Client: What is the target, and where does the binder sit?

Consultant: It is an HP0268 domain-containing protein from Helicobacter, possibly just one domain of it. The site covers several strands and their neighbouring loops. All structures and binding effects here are computed predictions, not measurements.

Client: The target sequence is: MELKIARADLHTKKKNEAKISLDEIKTRVQEHNEHAFYLDGTNTHKDMQKAKASLEKSGLRVQLNEVRYGLDDNTYIYELYVV

The starting nanobody is: QVQLQESGGGLVMTGGSLRLSCAVSGRIDRLRSMAWFRQAPGKEREFVSGMFMHSSFTYSADSVKDRFTISRDKTKNTVYLQMNSLKPEDTAVYYCAAAESPSSNDEVSPGTYQYWGQGTQVTVSS

Modelled complex:
């Protein structure tokens, strides 16, 4: 399963559609001591819940948050906080 | 404990540029996000630009997104606001703010942020 990484406004960032796999998230948590991952708001809620469940099944503690960065309904990203 | 101190404010002509700095000290490792807010006389404090401490994701209010850029120098523990094409409407006290994890899920709300600087005045003359 791959998730789209949160991207900034096109004016201020490279126009890349970058993705991260759940295996890469696990590696960054376990081998690089990373705890927070920011995924694009265009990932579906269903996919984000599946990602959380998959990471928990592998033994990780996971918090999934919708984080708003603007006033419009579609100005949010997902935060996966993993321990 | 986190301490924030802004600098770089001043008087600038319309169309000019200014870079604000926010020096960050203390338990920086606990910070989730940082942002700039501003408050003009008689107005409520409003969101300007923000970033997450562990991501390259940055975001700005629509009114400034083409003109202002938030950035961080990891080696100096300093957050910047580069302000270009300044307008008289940008005149305000600018505040640096920081939030710990876990925090509120609304990054544009002042209530999300636990730590605040004292503010720096920016005045844009016509």

Consultant: Numbering runs sequentially along each chain, not by an antibody scheme. Substitutions are always in the binder, and each mutant is made from and compared with the running best, initially this starting design.

Client: Claim: p.Asp106Trp and the running best bind about equally. True or false?

Consultant: True, they are predicted to bind about equally. In CDR3, Asp106 only grazes target Arg68. Tryptophan lies against that arginine and hydrogen-bonds to the target's Gly70 backbone, while binder Asn105 picks up target Val67. Losing a negative charge near arginine may offset those gains. Asp106 stays.

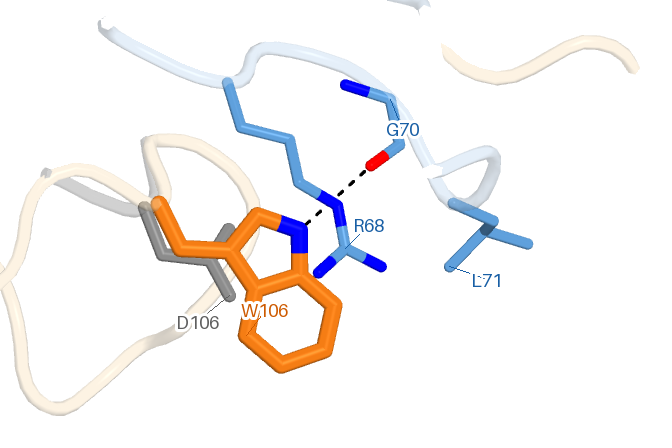
p.Asp106Trp near target Arg68, Gly70 and Leu71, with the old side chain gray, the new one orange and target residues blue. These views use one predicted model apiece and draw its polar contacts as dashes; some don't hold up in repeat predictions, and the text doesn't count them.

Client: What's the verdict on p.Tyr59Pro?

Consultant: Unfavourable, with weaker predicted binding. Tyr59 in CDR2 rests against target Tyr69, and the mutant has no reliable placement. Proline removes the aromatic ring and constrains the backbone, and either could matter. Tyr59 stays.

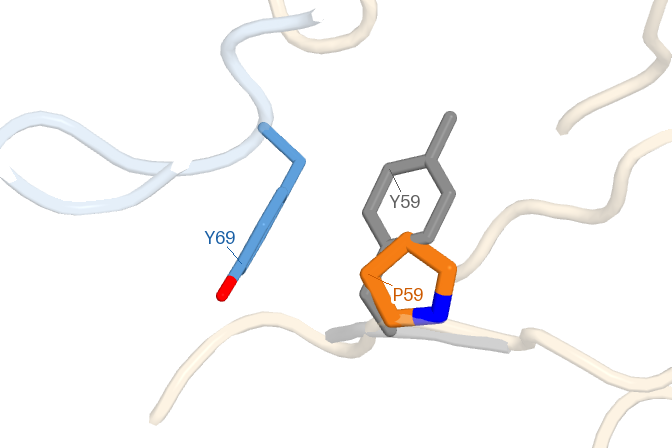
p.Tyr59Pro beside target Tyr69.

Client: Is binding lost with p.Val108Trp?

Consultant: Yes, predicted binding declines sharply. Val108 in CDR3 fits against the target loop at Tyr69 and Gly70. With tryptophan the complex cannot be modelled with confidence, perhaps because the double ring is too bulky there. It is not kept.

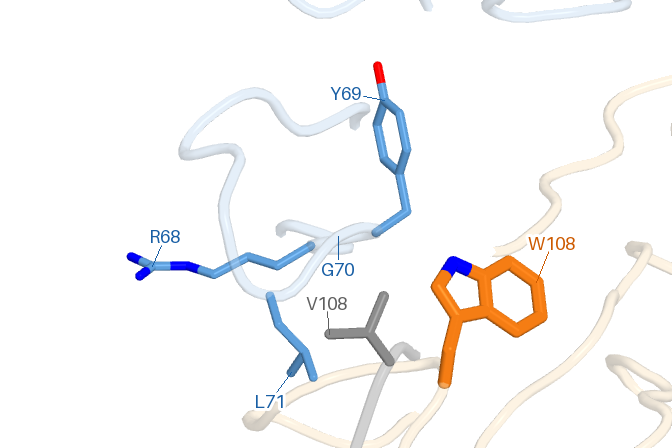
p.Val108Trp by target Arg68, Tyr69, Gly70 and Leu71.

Client: What's the binding verdict on p.Arg32Lys/p.Ser101Asp?

Consultant: Unfavourable: much weaker predicted binding. Arg32 in CDR1 forms a salt bridge with target Glu79, and Ser101 in CDR3 brushes target Tyr81. The mutant's position is uncertain. Lysine keeps the charge but offers less reach and fewer hydrogen bonds, while aspartate adds a charge by an aromatic ring. Either could be responsible, and neither is kept.

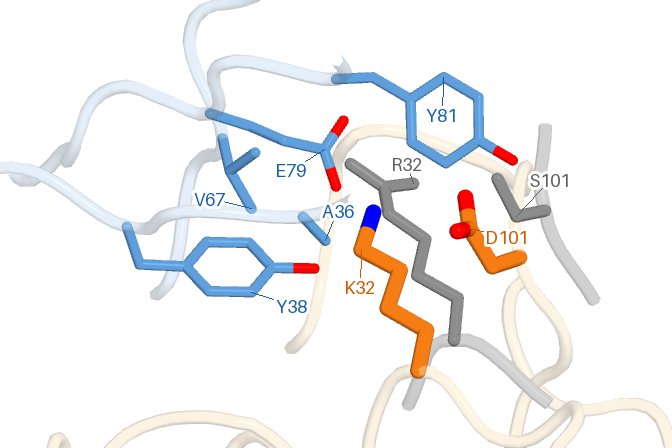
p.Arg32Lys/p.Ser101Asp near target Tyr38, Glu79 and Tyr81.

Client: Statement: p.Tyr59Arg would impair recognition of the target. True?

Consultant: True, recognition is expected to suffer. No dependable arrangement replaces the contact between binder Tyr59 and target Tyr69. Since arginine and proline both fare worse, the likeliest shared cause is loss of tyrosine's ring packing. The running best is unchanged.

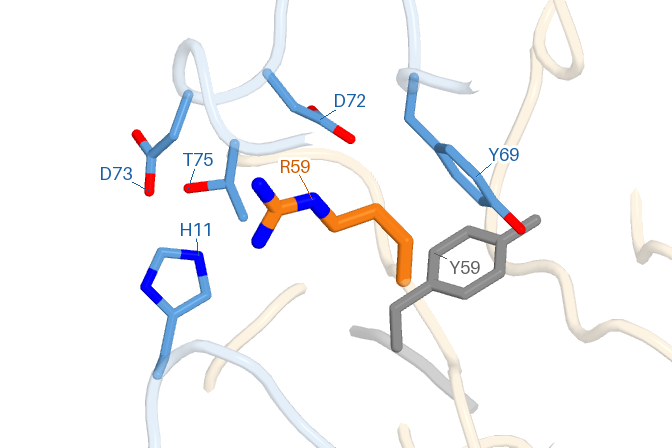
p.Tyr59Arg near target His11, Tyr69, Asp72 and Asp73.

Client: Claim: p.Ser56Pro/p.Val108Ile and the running best bind about equally. True or false?

Consultant: False, the mutant is predicted to bind better. Ile108 keeps valine's contacts with target Tyr69 and Gly70, and its extra carbon extends the hydrophobic packing to Leu71. In CDR2, Ser56 has no consistent target contact, whereas Pro56 skims target Ala8 and may stiffen the loop. Their contributions can't be separated, and both enter the running best.

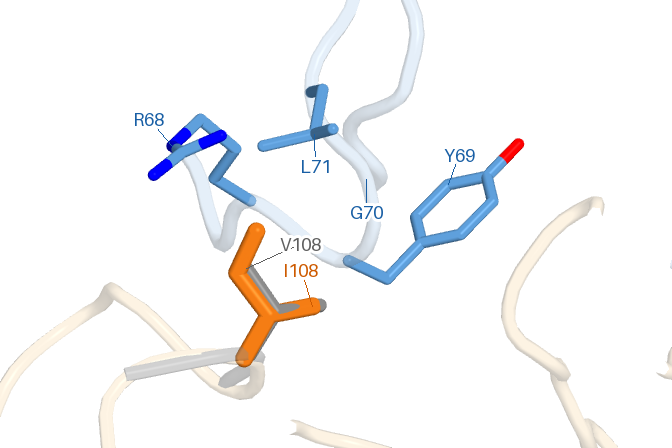
p.Val108Ile by target Arg68, Tyr69, Gly70 and Leu71.

Client: What's the verdict on p.Thr58Leu?

Consultant: Neutral, with predicted binding about unchanged. Thr58 in CDR2 just reaches target Ala8. Leucine makes only glancing contact with Ala8 and Leu10, and binder Phe57 loses its packing against Ala8. The added hydrophobic surface seems to find little to cover, so Thr58 stays.

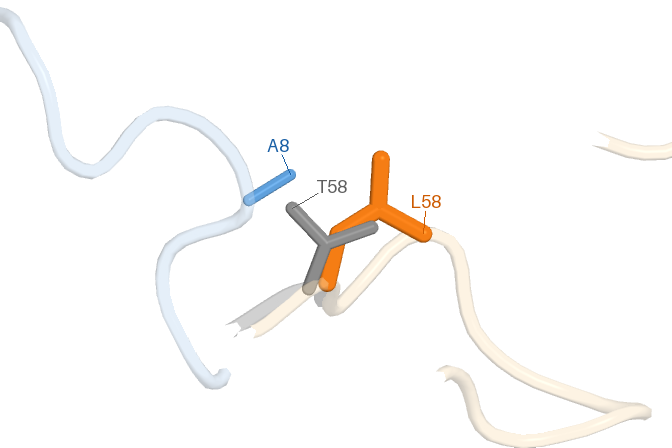
p.Thr58Leu beside target Ala8.

Client: Is binding lost with p.Phe52Leu?

Consultant: No, the prediction is a gain. Phe52 in CDR2 touches target Tyr38, Val67 and Ile77, while leucine retains only Tyr38. Around it, binder Phe57 trades target Ala6 and Arg7 for Leu10, binder Thr58 forms a backbone hydrogen bond with target Ala8, and framework Phe47 meets target Tyr69, though binder Ile108 loses Leu71. The smaller side chain may let CDR2 settle more comfortably. This becomes the running best.

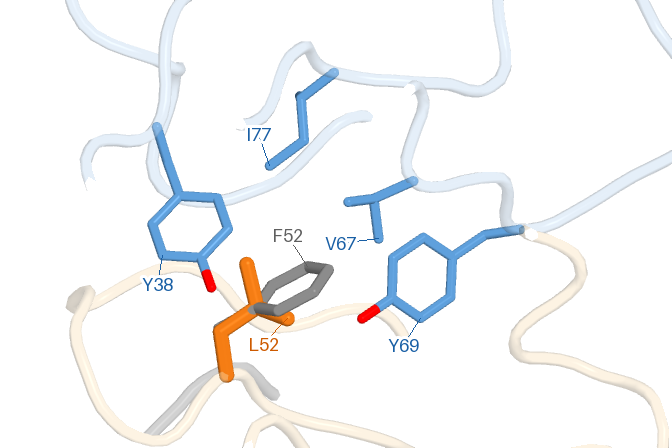
p.Phe52Leu among target Tyr38, Val67, Tyr69 and Ile77.

Client: What's the binding verdict on p.Ser55Thr/p.Tyr59Trp?

Consultant: Unfavourable: far weaker binding is predicted. In CDR2, Thr55 meets target Tyr38 just as serine does. Tyr59 now lies against target Leu10, His11 and Tyr69, but tryptophan keeps only Tyr69. Binder Thr58 and Ser60 lose backbone hydrogen bonds to target Ala8 and His11, and Phe47 leaves Tyr69, although Phe57 and Ile108 regain target Arg7 and Leu71. The larger ring may displace CDR2, but threonine could contribute. Both are dropped.

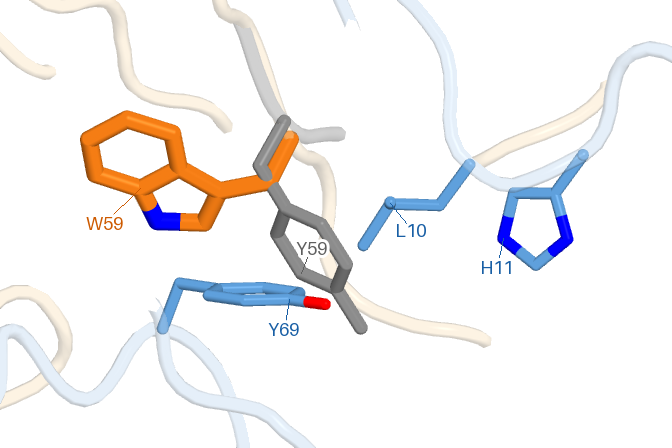
p.Tyr59Trp near target Leu10, His11 and Tyr69.

Client: Statement: p.Ala99Ile/p.Pro102Gly/p.Glu107Leu would impair recognition. True?

Consultant: Not true, recognition is predicted to improve. All three lie in CDR3, and positions 99 and 102 make no lasting target contact before or after. Glu107 touches target Val67, Arg68 and Tyr69. Leucine packs only against Val67 but preserves the backbone hydrogen bond with Arg68. Binder Ser101 settles against target Tyr81, Phe57 shifts from target Ala8 and Leu10 to Ala6 and Arg7, and Phe47 leaves Tyr69. A nonpolar neighbour may suit Val67, though this mutant can't apportion credit. All three carry forward.

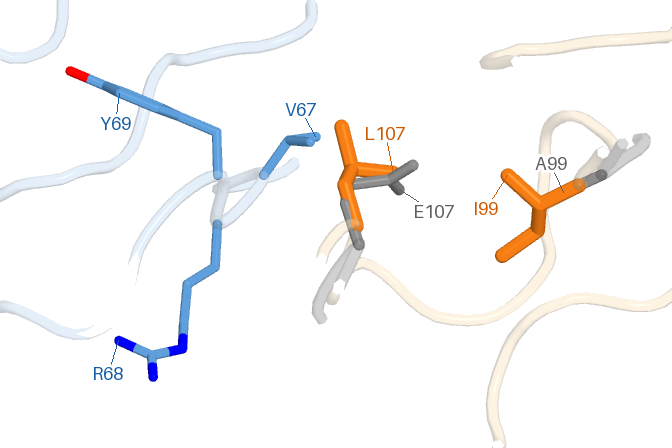
p.Glu107Leu and p.Ala99Ile, with target Val67, Arg68 and Tyr69.

Client: Claim: p.Leu107Pro and the running best bind about equally. True or false?

Consultant: False, the mutant is predicted to bind far worse. Proline touches target Val67, Arg68 and Tyr69, but it has no amide hydrogen, and leucine's backbone bond with Arg68 disappears. That probably explains much of the drop. Binder Phe57 also loses target Ala6 and Arg7, and Ile108 loses Leu71. New contacts from binder Arg30 to target His35, Tyr81 and Val82 don't compensate. Leu107 stays.

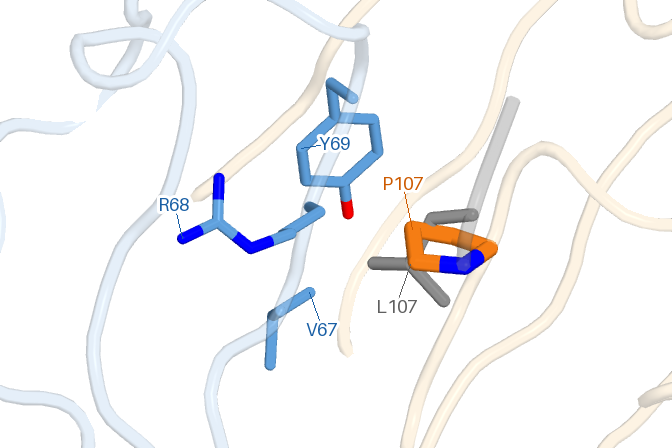
p.Leu107Pro beside target Val67, Arg68 and Tyr69.

Client: What's the verdict on p.Arg32Ser/p.Leu52Ile/p.Phe57Tyr?

Consultant: Unfavourable, with much weaker predicted binding. In the running best, Arg32 pairs with target Glu79, Leu52 meets target Tyr38, and Phe57 nestles among target Ala6, Arg7, Tyr69 and Ile77. The mutant has no trustworthy bound structure. Serine cannot form the salt bridge, but isoleucine's branching or tyrosine's hydroxyl could also interfere. None is kept.

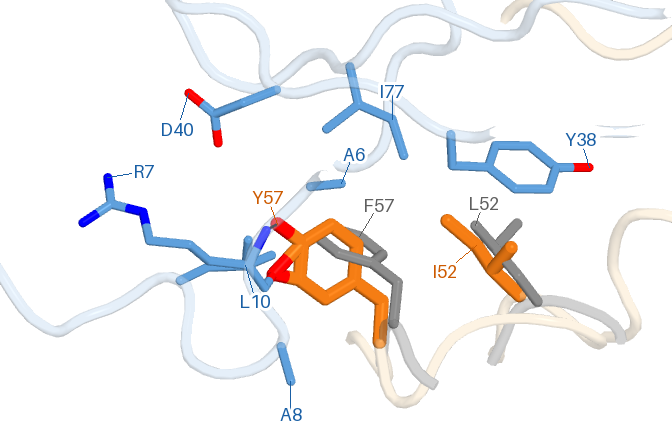
p.Phe57Tyr and p.Leu52Ile near target Ala6, Arg7, Tyr38 and Ile77.

Client: Is binding lost with p.Pro56Glu/p.Phe57His?

Consultant: Yes, predicted binding declines. Glu56 skims target Ala8 as proline does. His57 touches target Ala6 and Ala8 and hydrogen-bonds to the Ala6 backbone, but gives up Arg7, Tyr69 and Ile77. Binder Thr58 gains backbone bonds with target Ala8 and Leu10, and Tyr59 reaches Leu10. These polar gains may be a poor exchange for hydrophobic packing, though losing proline could matter too. Both are dropped.

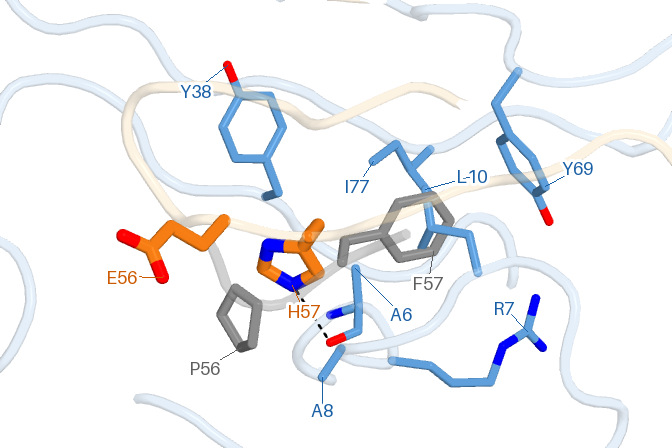
p.Phe57His and p.Pro56Glu near target Ala6, Ala8, Tyr69 and Ile77.

Client: What's the binding verdict on p.Phe57Gly?

Consultant: Unfavourable: weaker predicted binding. The ring's packing against target Ala6, Arg7, Tyr69 and Ile77 gives way to faint contact with Arg7, Ala8 and Leu10. Binder Arg32 picks up target Tyr38 and Val67, and Leu52 reaches Ile77, but that apparently can't replace a ring bridging the target's loops and strand. Phe57 stays.

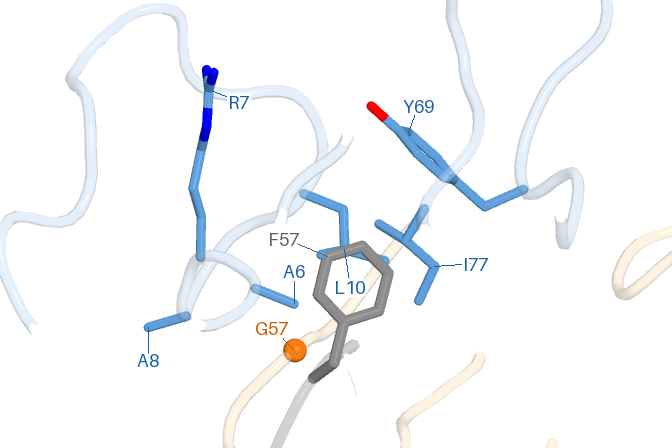
p.Phe57Gly among target Ala6, Arg7, Tyr69 and Ile77.

Client: Statement: p.Ile108Thr would impair recognition. True?

Consultant: True, the prediction is impaired recognition. Isoleucine covers target Tyr69, Gly70 and Leu71, while threonine holds only Tyr69, although binder Phe57 gains target Ala8. Threonine seems too short and polar for this patch, just as tryptophan seems too large. Ile108 stays.

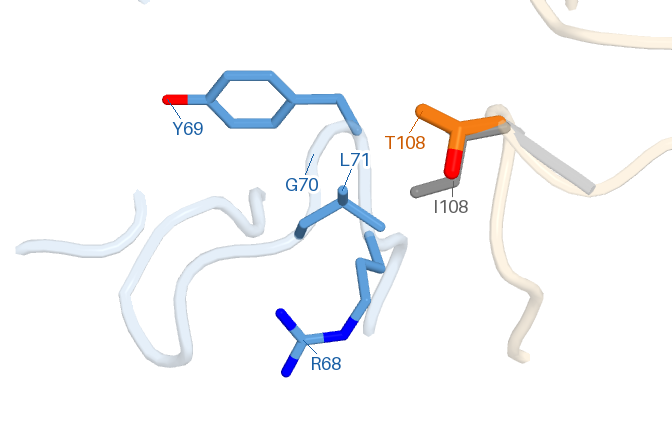
p.Ile108Thr by target Tyr69, Gly70 and Leu71.

Client: Claim: p.Ser101Leu and the running best bind about equally. True or false?

Consultant: False, stronger binding is predicted. Serine touches only target Tyr81, whereas leucine spans Tyr81 and Ala36, plausibly burying more nonpolar surface. The backbone of binder Asp29, in CDR1, also gains a hydrogen bond to target His35. This becomes the running best.

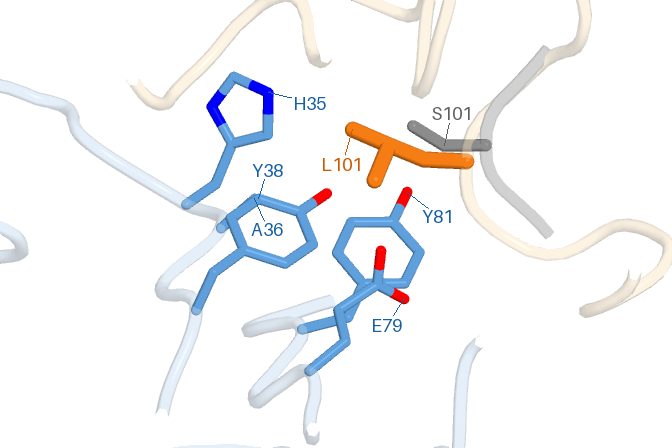
p.Ser101Leu near target His35, Ala36 and Tyr81.

Client: What's the verdict on p.Leu107Glu?

Consultant: Unfavourable, with weaker predicted binding. Glutamate keeps leucine's packing against target Val67 and Arg68 and the backbone bond with Arg68, and adds Tyr69. Binder Phe47 regains Tyr69, Thr58 bonds with target Ala8, and Phe57 trades target Ala6 and Arg7 for Leu10, while Asp29 loses target His35. Burying a charge beside Val67 may be costly. This lone reversal suggests leucine contributes to the earlier triple mutant's gain, and Leu107 stays.

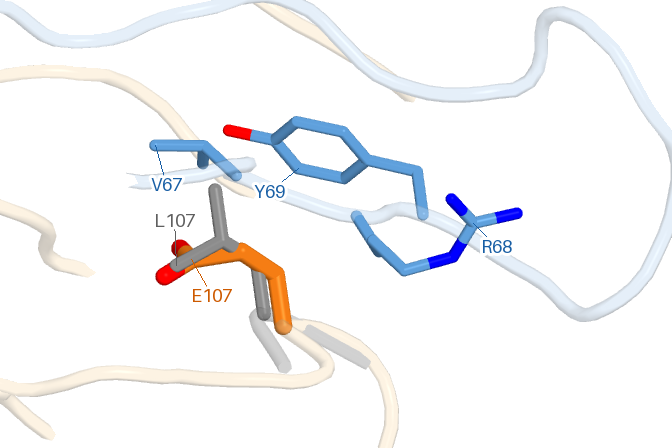
p.Leu107Glu beside target Val67, Arg68 and Tyr69.

Client: Which design is best overall?

Consultant: The one carrying p.Phe52Leu/p.Ser56Pro/p.Ala99Ile/p.Ser101Leu/p.Pro102Gly/p.Glu107Leu/p.Val108Ile. It is predicted to bind far better than the start, with a confidently modelled interface. Its sequence is: QVQLQESGGGLVMTGGSLRLSCAVSGRIDRLRSMAWFRQAPGKEREFVSGMLMHSPFTYSADSVKDRFTISRDKTKNTVYLQMNSLKPEDTAVYYCAAIELGSSNDLISPGTYQYWGQGTQVTVSS

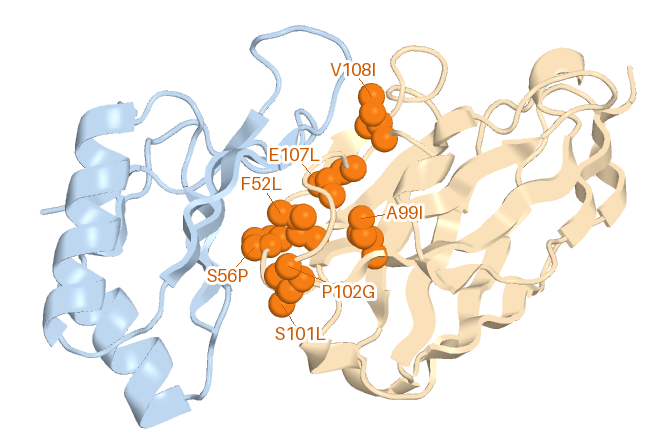
The final complex, with the target pale blue, the binder pale orange and side chains that differ from the start as orange spheres.

Client: So what does this target want from a binder?

Consultant: The predictions favour a CDR3 held to target Arg68 by backbone hydrogen bonds from Asn105 and Leu107, with Asp106 adding a salt bridge in the final model. They also favour medium-sized hydrophobic side chains: binder Leu101 on target Ala36 and Tyr81, Leu107 on Val67, and Ile108 along Tyr69 to Leu71.

In CDR2, they prefer leucine to phenylalanine at 52, against target Tyr38, with Phe57 reaching target Ala6, Arg7, Tyr69 and Ile77, and Tyr59 on Tyr69. Binder Arg32 opposite target Glu79 looks worth keeping, though it is never changed alone.

They argue against proline or glutamate at 107, tryptophan or threonine at 108, and removing the ring at 57 or 59. Extra bulk at 58 or 106 brings no predicted benefit, and more contacts need not mean stronger predicted binding.